Client: The target is a 3CxxC-type domain-containing protein from leotiomyceta: MSPPKPKLHREPKSRTRPKSIPQDLDKSWSMYPALHDSVGRLLEEDDLSFTFFAIDEDEGSIKEYDTTIMGRFKCLNRACPSAGWTSKMIAITIRMYPEQQYNARVYHQRCKGCGSLSQPFPDDSYVQRIAYRLKKWSGVEMDQPSFTVRERERPHESTLCEGCKYGHCRLG

The starting nanobody, numbered sequentially along the chain, is: QVQLVESGGGLVQPGRSLRLSCAASGYTRIIYLMAWYRQAPGKQRELVASIFASGITYYADSVKGRFTISRDNGKNTVYLQMNSLKPEDTAVYYCNVRRSGYWGQGTQVTVSS

In silico complex, binder last:
């Protein structure tokens, strides 16, 4: 009978290429467990209590939400003269897990001057955005945001954003 | 004086259904998360299902498609509809609310021929 022409099958992608790319330790995102106390204080205003889930798992979440925060970057390449930059469009993925646990991936961006990955220093929008989402998922009645201020969005450099690379940037 | 009262357990044959109820009293604020746990003899207590006031639910893989959690808005009451029961669903079922270390007495569910 027809033998397997040696096991045809397209390149078993999962077998020949481990999830870790040659730079497995290169971080495309970070988590900020130290900011949980601030998130927790906002949640207490509505009698909510969540714990930070320190394990960075793709599976097991109940809900995920992609959004943006603001913050600063500092180029860590010592050979690069860039002083850093501010971004109003730092991609994050907020995740909720069973038993009132959560975390958030905050995606890195690349320096325009040298291409090196840089970890963001989030501003207070991290705390506000996460607390808002967790409250909304919990069922807290929320007022609609005011339209009294309109911020001008700058073009997002998707080729330098790790969130866009992984499909979590809402700018597409 | 927070109280959780589970009810609705019993002995049933495999393939049958039961509906559990849990009423929470002594609360002055809305309870945002309500959950069902179960504990079989010699096993650790495990989360079965949970529901937020928003309606967002979670189910353990072992019960997906067979169990349905629901809640009555405004009454702080949570229900668990258990269909297609199997012997491995035999356990004491407990409800729990978030931020609470309180557990009720539980209600026994036994699925046996």
């Amino acid at each position: 009978m027809s033998p397997p022409k040696p096991k045809l099958h397209r390149e078993p992608k999962s077998r020949t290429r481990p999830k870790s790319i040659p730079q497995d330790l290169d971080k495309s995102w970070s988590m900020y467990p130290a900011l949980h106390d601030s998130v927790g204080r906002l949640l207490e205003e509505d009698d909510l209590s969540f714990t930070f889930f320190a394990i960075d798992e793709d599976e097991g979440s109940i809900k995920e939400y992609d959004t943006t925060i603001m913050g600063r970057f500092k180029c860590l390449n010592r050979a690069c003269p860039s002083a850093g930059w501010t971004s109003k469009m730092i991609a994050i993925t907020i995740r909720m897990y069973p038993e009132q646990q959560y975390n958030a991936r905050v995606y890195h961006q690349r320096c325009k001057g040298c291409g090196s990955l840089s970890q963001p220093f989030p501003d207070d929008s991290y705390v506000q955005r996460i607390a808002y989402r967790l409250k909304k998922w919990s069922g807290v009645e929320m007022d609609q945001p005011s339209f009294t201020v309109r911020e001008r969005e700058r073009p997002h450099e998707s080729t330098l954003c790790e969130g866009c690379k992984y499909g979590h940037c809402r700018l597409g | 004086q927070v109280q959780l009262v589970e009810s609705g357990g019993g002995l049933v044959q495999p393939g049958r259904s039961l509906r559990l109820s849990c009423a929470a009293s002594g609360y002055t604020r809305i309870i945002y998360l309500m959950a069902w746990y179960r504990q079989a003899p010699g096993k650790q207590r495990e989360l079965v299902a949970s529901i937020f006031a928003s309606g967002i639910t979670y189910y353990a893989d072992s019960v997906k498609g067979r169990f349905t959690i629901s809640r009555d808005n405004g009454k702080n009451t949570v229900y668990l509809q258990m269909n297609s029961l199997k012997p491995e669903d035999t356990a004491v079922y407990y409800c729990n609310v978030r931020r609470s270390g309180y557990w009720g007495q539980g209600t026994q569910v036994t699925v046996s021929s």

Consultant: All structures and effects here are computed, not measured, and come from comparing predicted interfaces.

Client: What does Y32L do in the binder's CDR1?

Consultant: Tyr32 rests against the target's Leu48, Ser138, Gly139 and Val140. The edit is predicted to weaken binding, so the starting design remains the incumbent. Leucine keeps Leu48 and Val140 but loses Ser138 and Gly139, probably because it cannot span the surface that a flat ring covers.

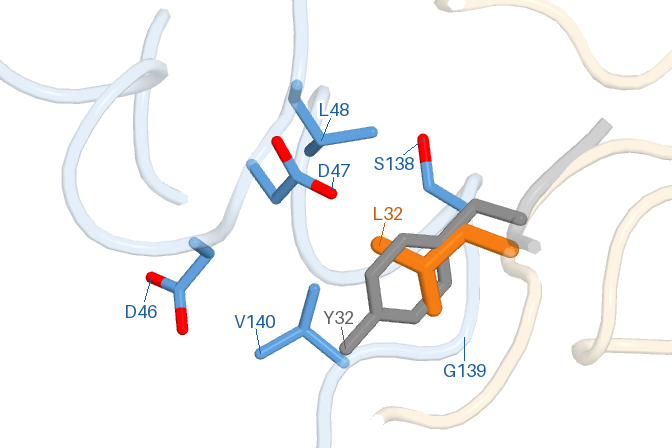
Y32L near the target's Leu48, Ser138, Gly139 and Val140, with the old side chain gray, the new one orange and target residues blue. These views use one predicted model apiece and draw its polar contacts as dashes; only those that persist from model to model count as bonds in the text.

Client: And R98N, in CDR3?

Consultant: Arg98 forms a salt bridge with the target's Asp47. This mutant is predicted to strengthen binding and becomes the incumbent. Asn98 gives up the bridge and only grazes the target's Gln100, but the binder's Tyr32 gains a hydrogen bond to the backbone of target Asp46. Removing the long arginine may let CDR1 settle more favorably.

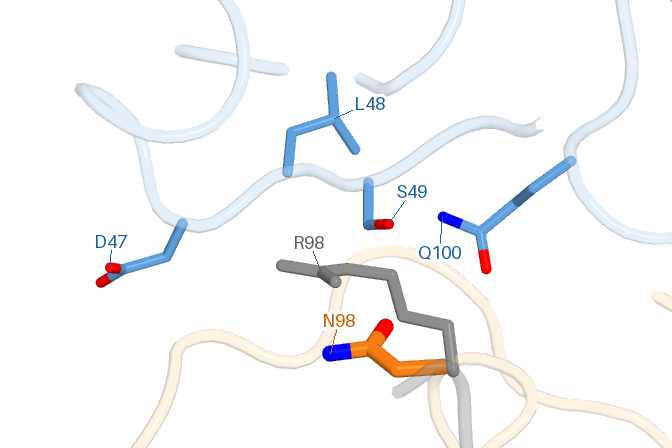
R98N beside the target's Asp47 and Gln100.

Client: What about I30T?

Consultant: Ile30, in CDR1, just brushes the target's Asp47. Predicted binding is essentially unchanged, and the incumbent stays. Threonine makes the same faint contact, suggesting that this position is too peripheral for the added polarity to matter.

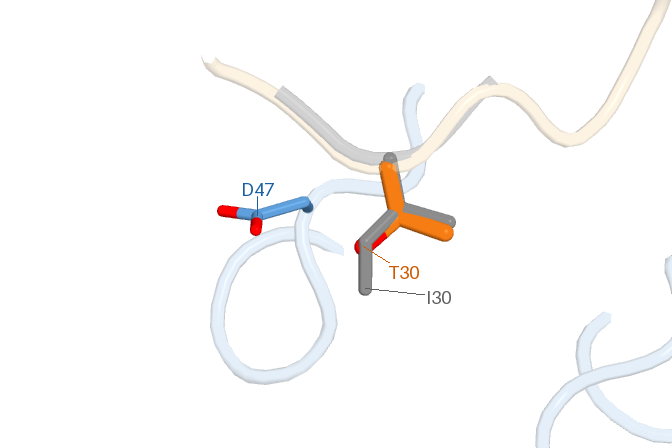
I30T with the target's Asp47.

Client: Suppose Y32R, L33Y and S54L come together.

Consultant: Besides its bond to Asp46, Tyr32 lies against the target's Asp47, Leu48 and Ser138 through Val140. Leu33 meets target Gln100, and Ser54, in CDR2, hydrogen-bonds to the backbone of target Trp137. The trio is predicted to weaken binding greatly and is dropped. No reliable binding arrangement emerges. Charge at 32 or extra bulk at 33 or 54 could each be responsible.

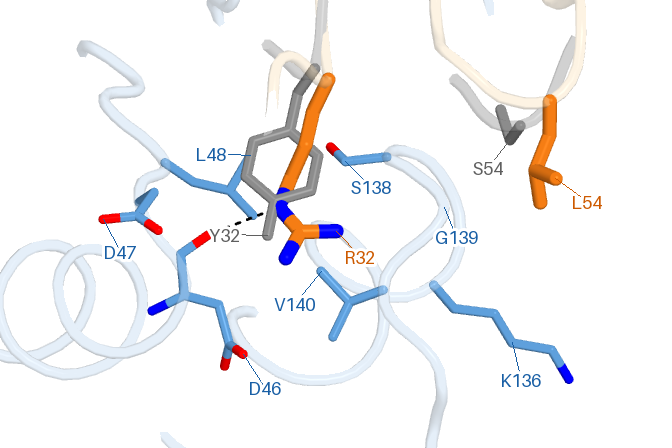
Y32R and S54L near the target's Asp46, Leu48, Lys136 and Ser138.

Client: How does I56V fare?

Consultant: Ile56, in CDR2, nestles against the target's Lys63, Met96 and Trp137. Shortening it is predicted to weaken binding, so isoleucine stays. Valine retains only Lys63. The missing carbon apparently supplies the reach needed for the hydrophobic side chains of Met96 and Trp137.

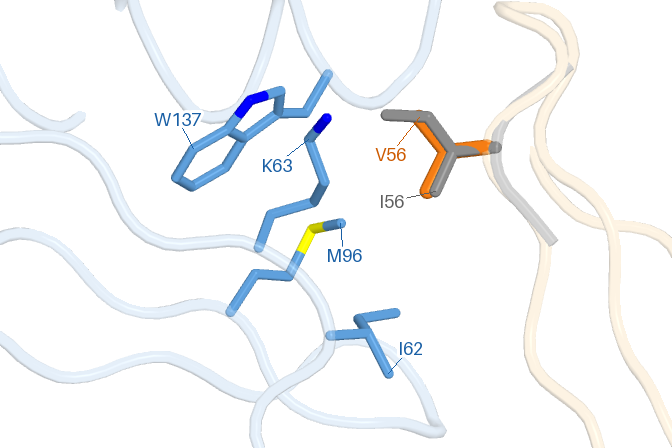
I56V among the target's Lys63, Met96 and Trp137.

Client: What happens with S54D?

Consultant: Ser54 makes that hydrogen bond to the target's Trp137 backbone. Aspartate is predicted to weaken binding sharply and is not kept. The mutant cannot be placed on the target with any certainty. Aspartate is larger, charged and normally unable to donate a hydrogen bond, so it may fit poorly so close to backbone.

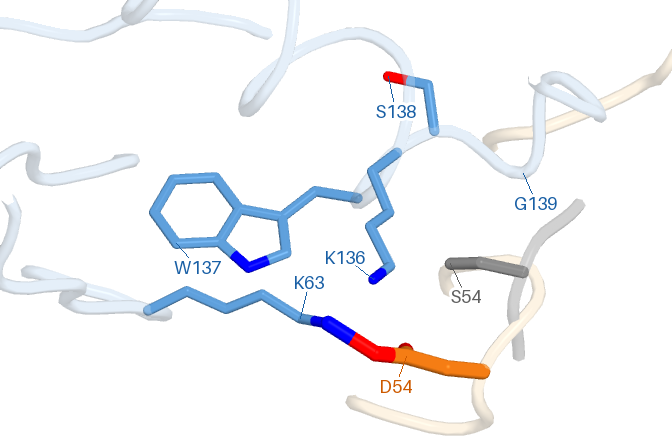
S54D beside the target's Lys136, Trp137 and Ser138.

Client: And F52Q, also in CDR2?

Consultant: Phe52 sits against the target's Phe50, Met96, Gln100 and Ser138. This edit is predicted to weaken binding severely, leaving the incumbent in place. There is no dependable bound structure to inspect, but a flexible, polar glutamine is plausibly a poor substitute for a ring next to phenylalanine and methionine.

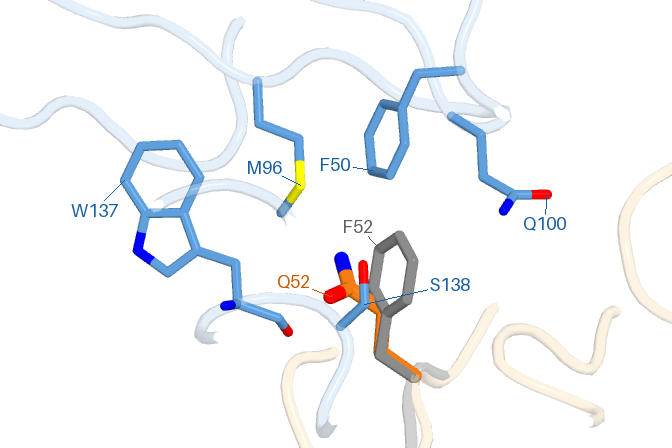
F52Q, laid onto the earlier design's pose, with the target's Phe50, Met96, Gln100 and Ser138.

Client: What does S54I give?

Consultant: The serine again starts out bonded to the target's Trp137 backbone. Isoleucine is predicted to weaken binding greatly, so Ser54 remains. Ile54 touches the target's Trp137 and Gly139 but lacks the hydrogen bond. The binder's Phe52 also loses target Phe50, and its Ala53 loses a backbone-to-backbone hydrogen bond with target Ser138. Together with the aspartate and leucine mutants, this suggests a site suited to a small side chain with a hydroxyl.

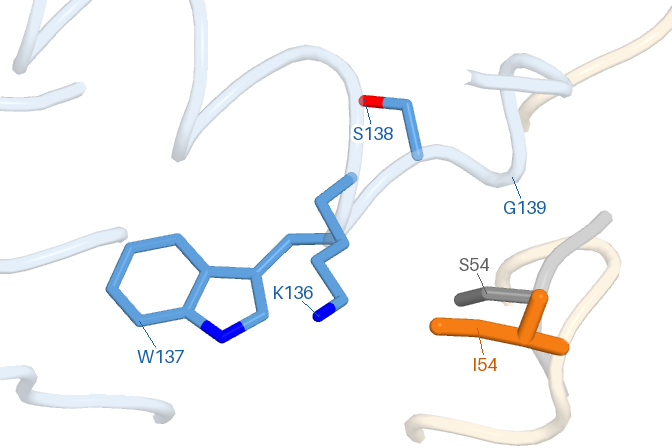
S54I near the target's Trp137, Ser138 and Gly139.

Client: How about Y32W, L33F and R99L?

Consultant: Tyr32 bonds to the target's Asp46 and covers the patch around Leu48 and Val140, while Leu33 meets target Gln100. Arg99, in CDR3, leans on the target's Glu99 and hydrogen-bonds to its backbone. The set is predicted to weaken binding and is discarded.

Trp32 preserves the tyrosine's contacts except Asp47. Phe33 and Leu99 both touch the target's Glu99 and Gln100, though the arginine's hydrogen bond is gone. The binder's Ser54 gains contact and a backbone bond with target Ser138. With so much retained or added, the contacts do not readily explain the result.

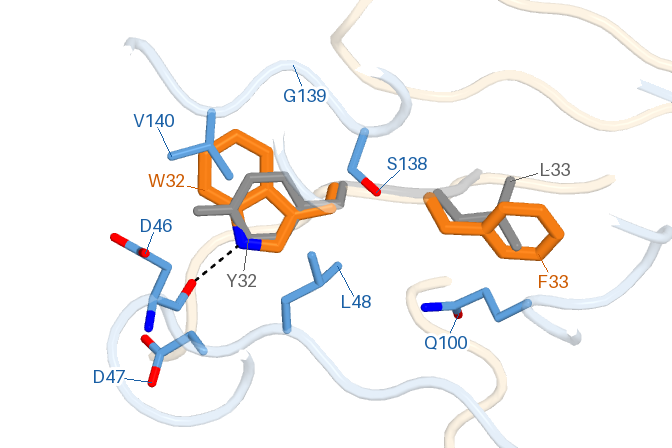
Y32W and L33F with the target's Asp46, Leu48, Gln100 and Val140.

Client: What of L33V by itself?

Consultant: Leu33, in CDR1, rests on the target's Gln100. Binding is predicted to stay about level, and the incumbent holds. Valine still reaches Gln100, so a smaller aliphatic residue seems adequate. The binder's Phe52 loses target Phe50 and Ala53 loses its bond to target Ser138. Since S54I shares those losses, they alone probably do not explain that mutant's outcome.

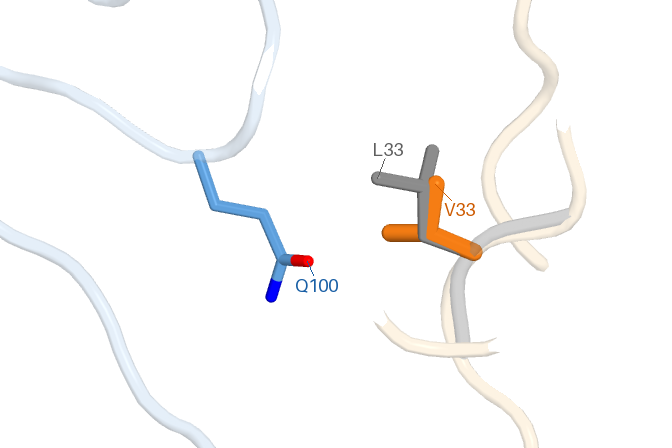
L33V beside the target's Gln100, with the old binder laid onto the new pose.

Client: What if R29K, F52W and R99P are combined?

Consultant: In the incumbent, CDR1's Arg29 only skims the target's Glu44 and Asp47. Phe52 contacts target Phe50, Met96, Gln100 and Ser138, and Arg99 bonds to the backbone of target Glu99. No appreciable change in binding is predicted, so none is adopted.

Lys29 forms a salt bridge with Asp47, and the binder's Asn98 gains a hydrogen bond to target Gln100. However, Trp52 keeps only Met96 and Ser138, Pro99 trades Glu99 for a faint touch on Asp47, and the binder's Ala53 loses its bond to Ser138. Gains and losses may cancel.

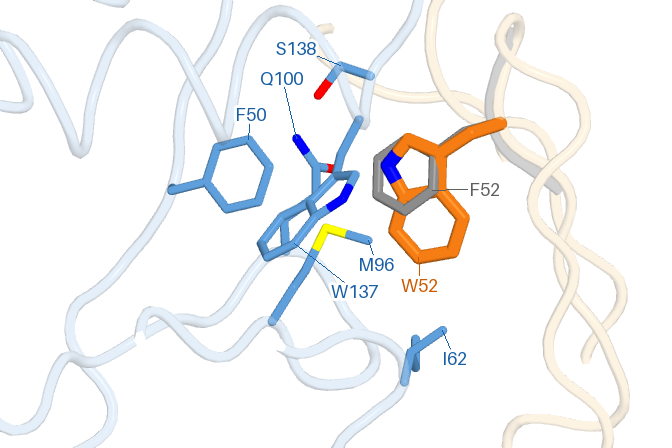
F52W near the target's Phe50, Met96, Gln100 and Ser138.

Client: Does I30R matter?

Consultant: Ile30 has only its glancing contact with the target's Asp47. Predicted binding is much the same, and isoleucine is retained. Arg30 grazes the target's Gly139 and makes no salt bridge, while the binder's Arg99 picks up target Gln100. As with threonine, position 30 appears to contribute little.

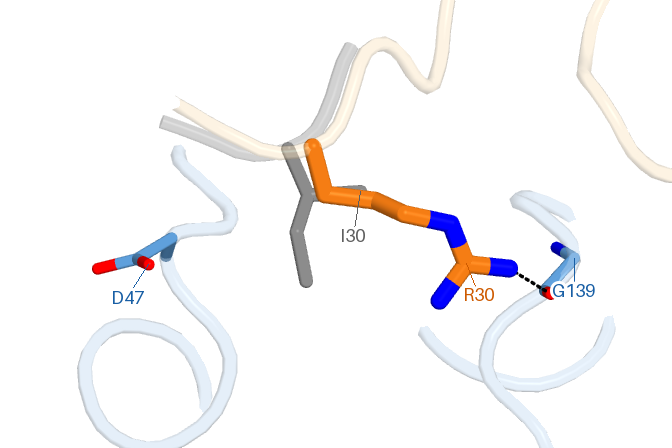
I30R with the target's Asp47 and Gly139.

Client: And F52W with R99P and S100P?

Consultant: Phe52 occupies the target's Phe50 and Met96 patch, Arg99 bonds to target Glu99, and Ser100, in CDR3, has no lasting contact with the target. This combination is predicted to strengthen binding and becomes the incumbent, carrying R98N with it.

Trp52 holds Phe50, Met96, Gln100 and Ser138. Pro99 merely brushes target Asp47, and Pro100 makes no steady contact. The binder's Asn98 now lies against target Gln100 and hydrogen-bonds to it, although Tyr32 loses its Asp46 bond and Ser138 contact. The prolines may stiffen CDR3 and position Asn98. Still, F52W and R99P give no net gain alongside R29K, so context seems to matter, and no single edit can take the credit.

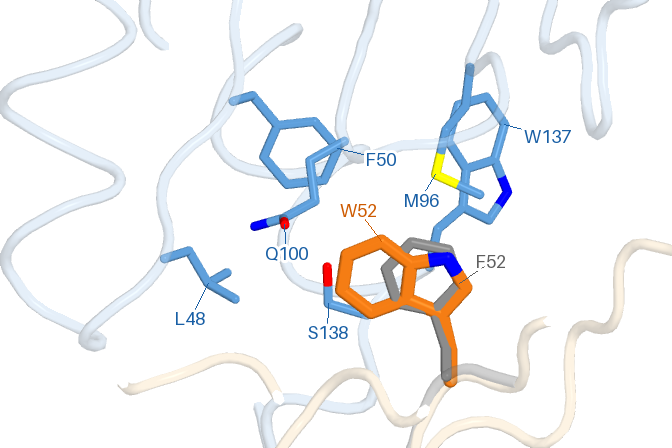
F52W among the target's Leu48, Phe50, Met96, Gln100 and Ser138.

Client: What do Y32V, I56L and P99E do?

Consultant: Tyr32 now covers the target's Leu48, Gly139 and Val140. Ile56 meets target Lys63, Met96 and Trp137, and Pro99 skims target Asp47. These edits are predicted to weaken binding drastically, and the incumbent stands. No trustworthy complex emerges. Losing the ring, reshaping position 56 and placing a negative charge near Asp47 are all possible causes.

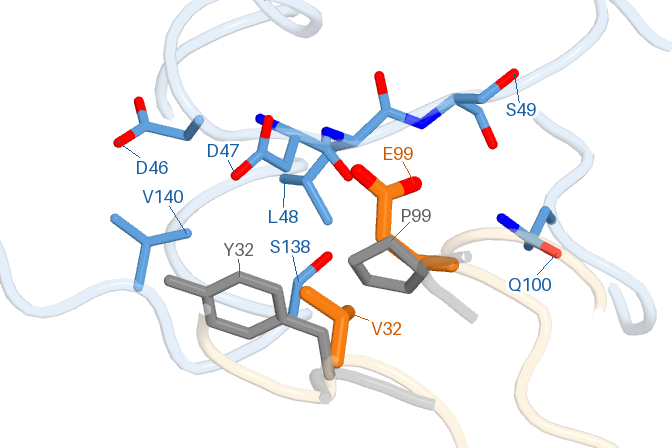
Y32V and P99E, laid onto the earlier design's pose, near the target's Asp47, Leu48 and Val140.

Client: How does R29N compare?

Consultant: In this incumbent, Arg29 forms a salt bridge with the target's Asp47. The edit is predicted to weaken binding, so arginine stays. Asn29 hardly reaches Asp47, and being short and neutral it cannot replace the charge pair, which likely accounts for the decline.

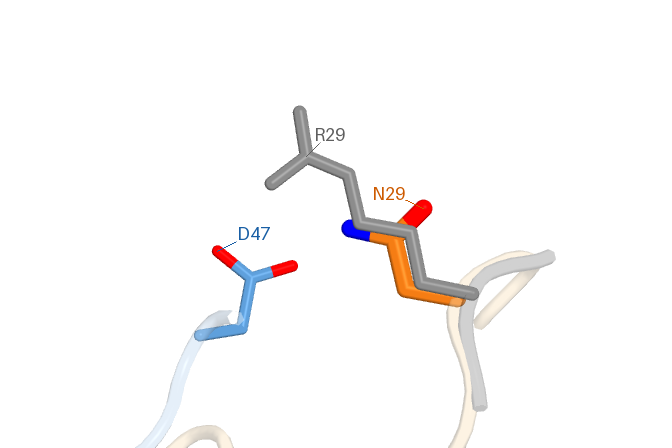
R29N beside the target's Asp47.

Client: What about R29T, I56W and Y58T?

Consultant: Arg29 pairs with the target's Asp47, Ile56 fits against target Lys63, Met96 and Trp137, and CDR2's Tyr58 lies on target Ile62 and Pro98. Together the edits are predicted to weaken binding greatly, and none is carried forward. The mutant's placement is too uncertain to interpret. It removes a positive charge and a ring and may crowd position 56, but those effects cannot be separated.

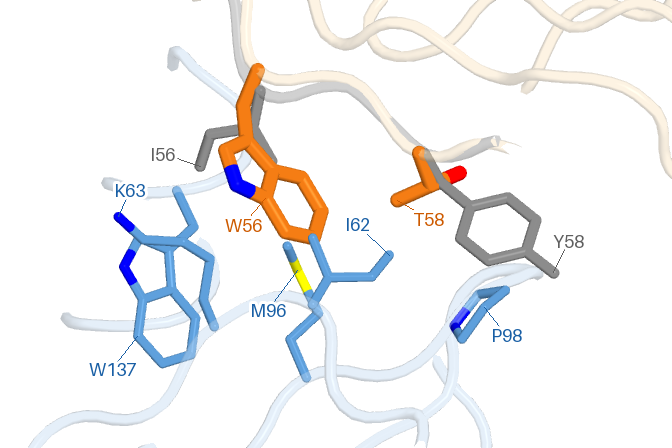
I56W and Y58T, laid onto the earlier design's pose, with the target's Ile62, Lys63, Met96, Pro98 and Trp137.

Client: And Y32M, L33N and N98T?

Consultant: Tyr32 covers the target's Leu48, Gly139 and Val140. Leu33 and Asn98 both touch target Gln100, the asparagine with a hydrogen bond. The mutant is predicted to weaken binding markedly and is set aside.

Met32 keeps just Leu48 and Val140, as leucine does. Asn33 hydrogen-bonds to Gln100, but Thr98 has no stable contact. The binder's Trp52 gains target Ile62 while losing Phe50 and Gln100. The new bond seems unable to offset these losses, though no one edit is singled out.

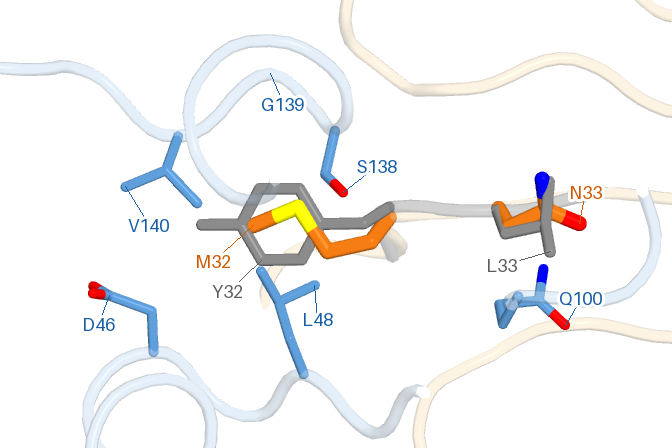
Y32M and L33N near the target's Leu48, Gln100, Gly139 and Val140.

Client: Which design is best overall?

Consultant: The incumbent with F52W, R98N, R99P and S100P. Its interface is confidently modelled, and it is predicted to bind far more strongly than the start. Its sequence is: QVQLVESGGGLVQPGRSLRLSCAASGYTRIIYLMAWYRQAPGKQRELVASIWASGITYYADSVKGRFTISRDNGKNTVYLQMNSLKPEDTAVYYCNVNPPGYWGQGTQVTVSS

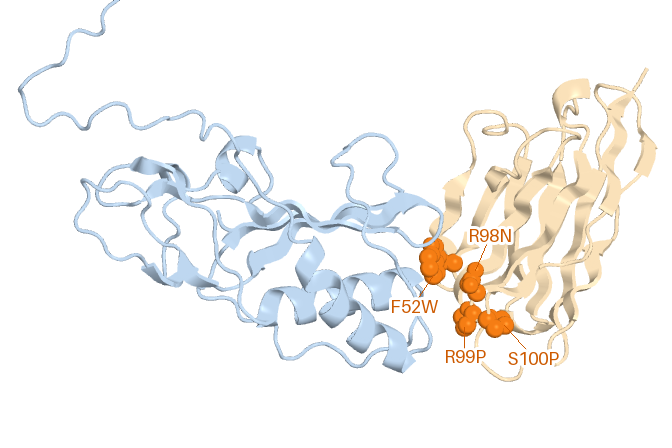
The final complex, with the target pale blue, the binder pale orange and side chains that differ from the start as orange spheres.

Client: So what does this target want from a binder?

Consultant: The predictions favor aromatic cover of its hydrophobic patches: the binder's Tyr32 over Leu48, Gly139 and Val140, and tryptophan or phenylalanine at 52 against Phe50 and Met96. They favor isoleucine at 56 to reach target Met96 and Trp137, and a small serine at 54, where CDR2 bonds to the backbone of target Trp137 and Ser138.

They also favor a positive residue at 29 facing target Asp47, leucine or valine at 33 and asparagine at 98 against target Gln100, and prolines at 99 and 100 in combination with Trp52. The binder's Tyr58 contacts target Ile62 and Pro98, and its framework Tyr37 and Leu47 meet target Glu99, though none is tested alone. Position 30 looks tolerant.

The predictions argue against nonaromatic residues at 32, glutamine at 52, bulk or negative charge at 54, shortening 56 and neutralizing 29. They also caution against keeping every salt bridge, since position 98 does better without one.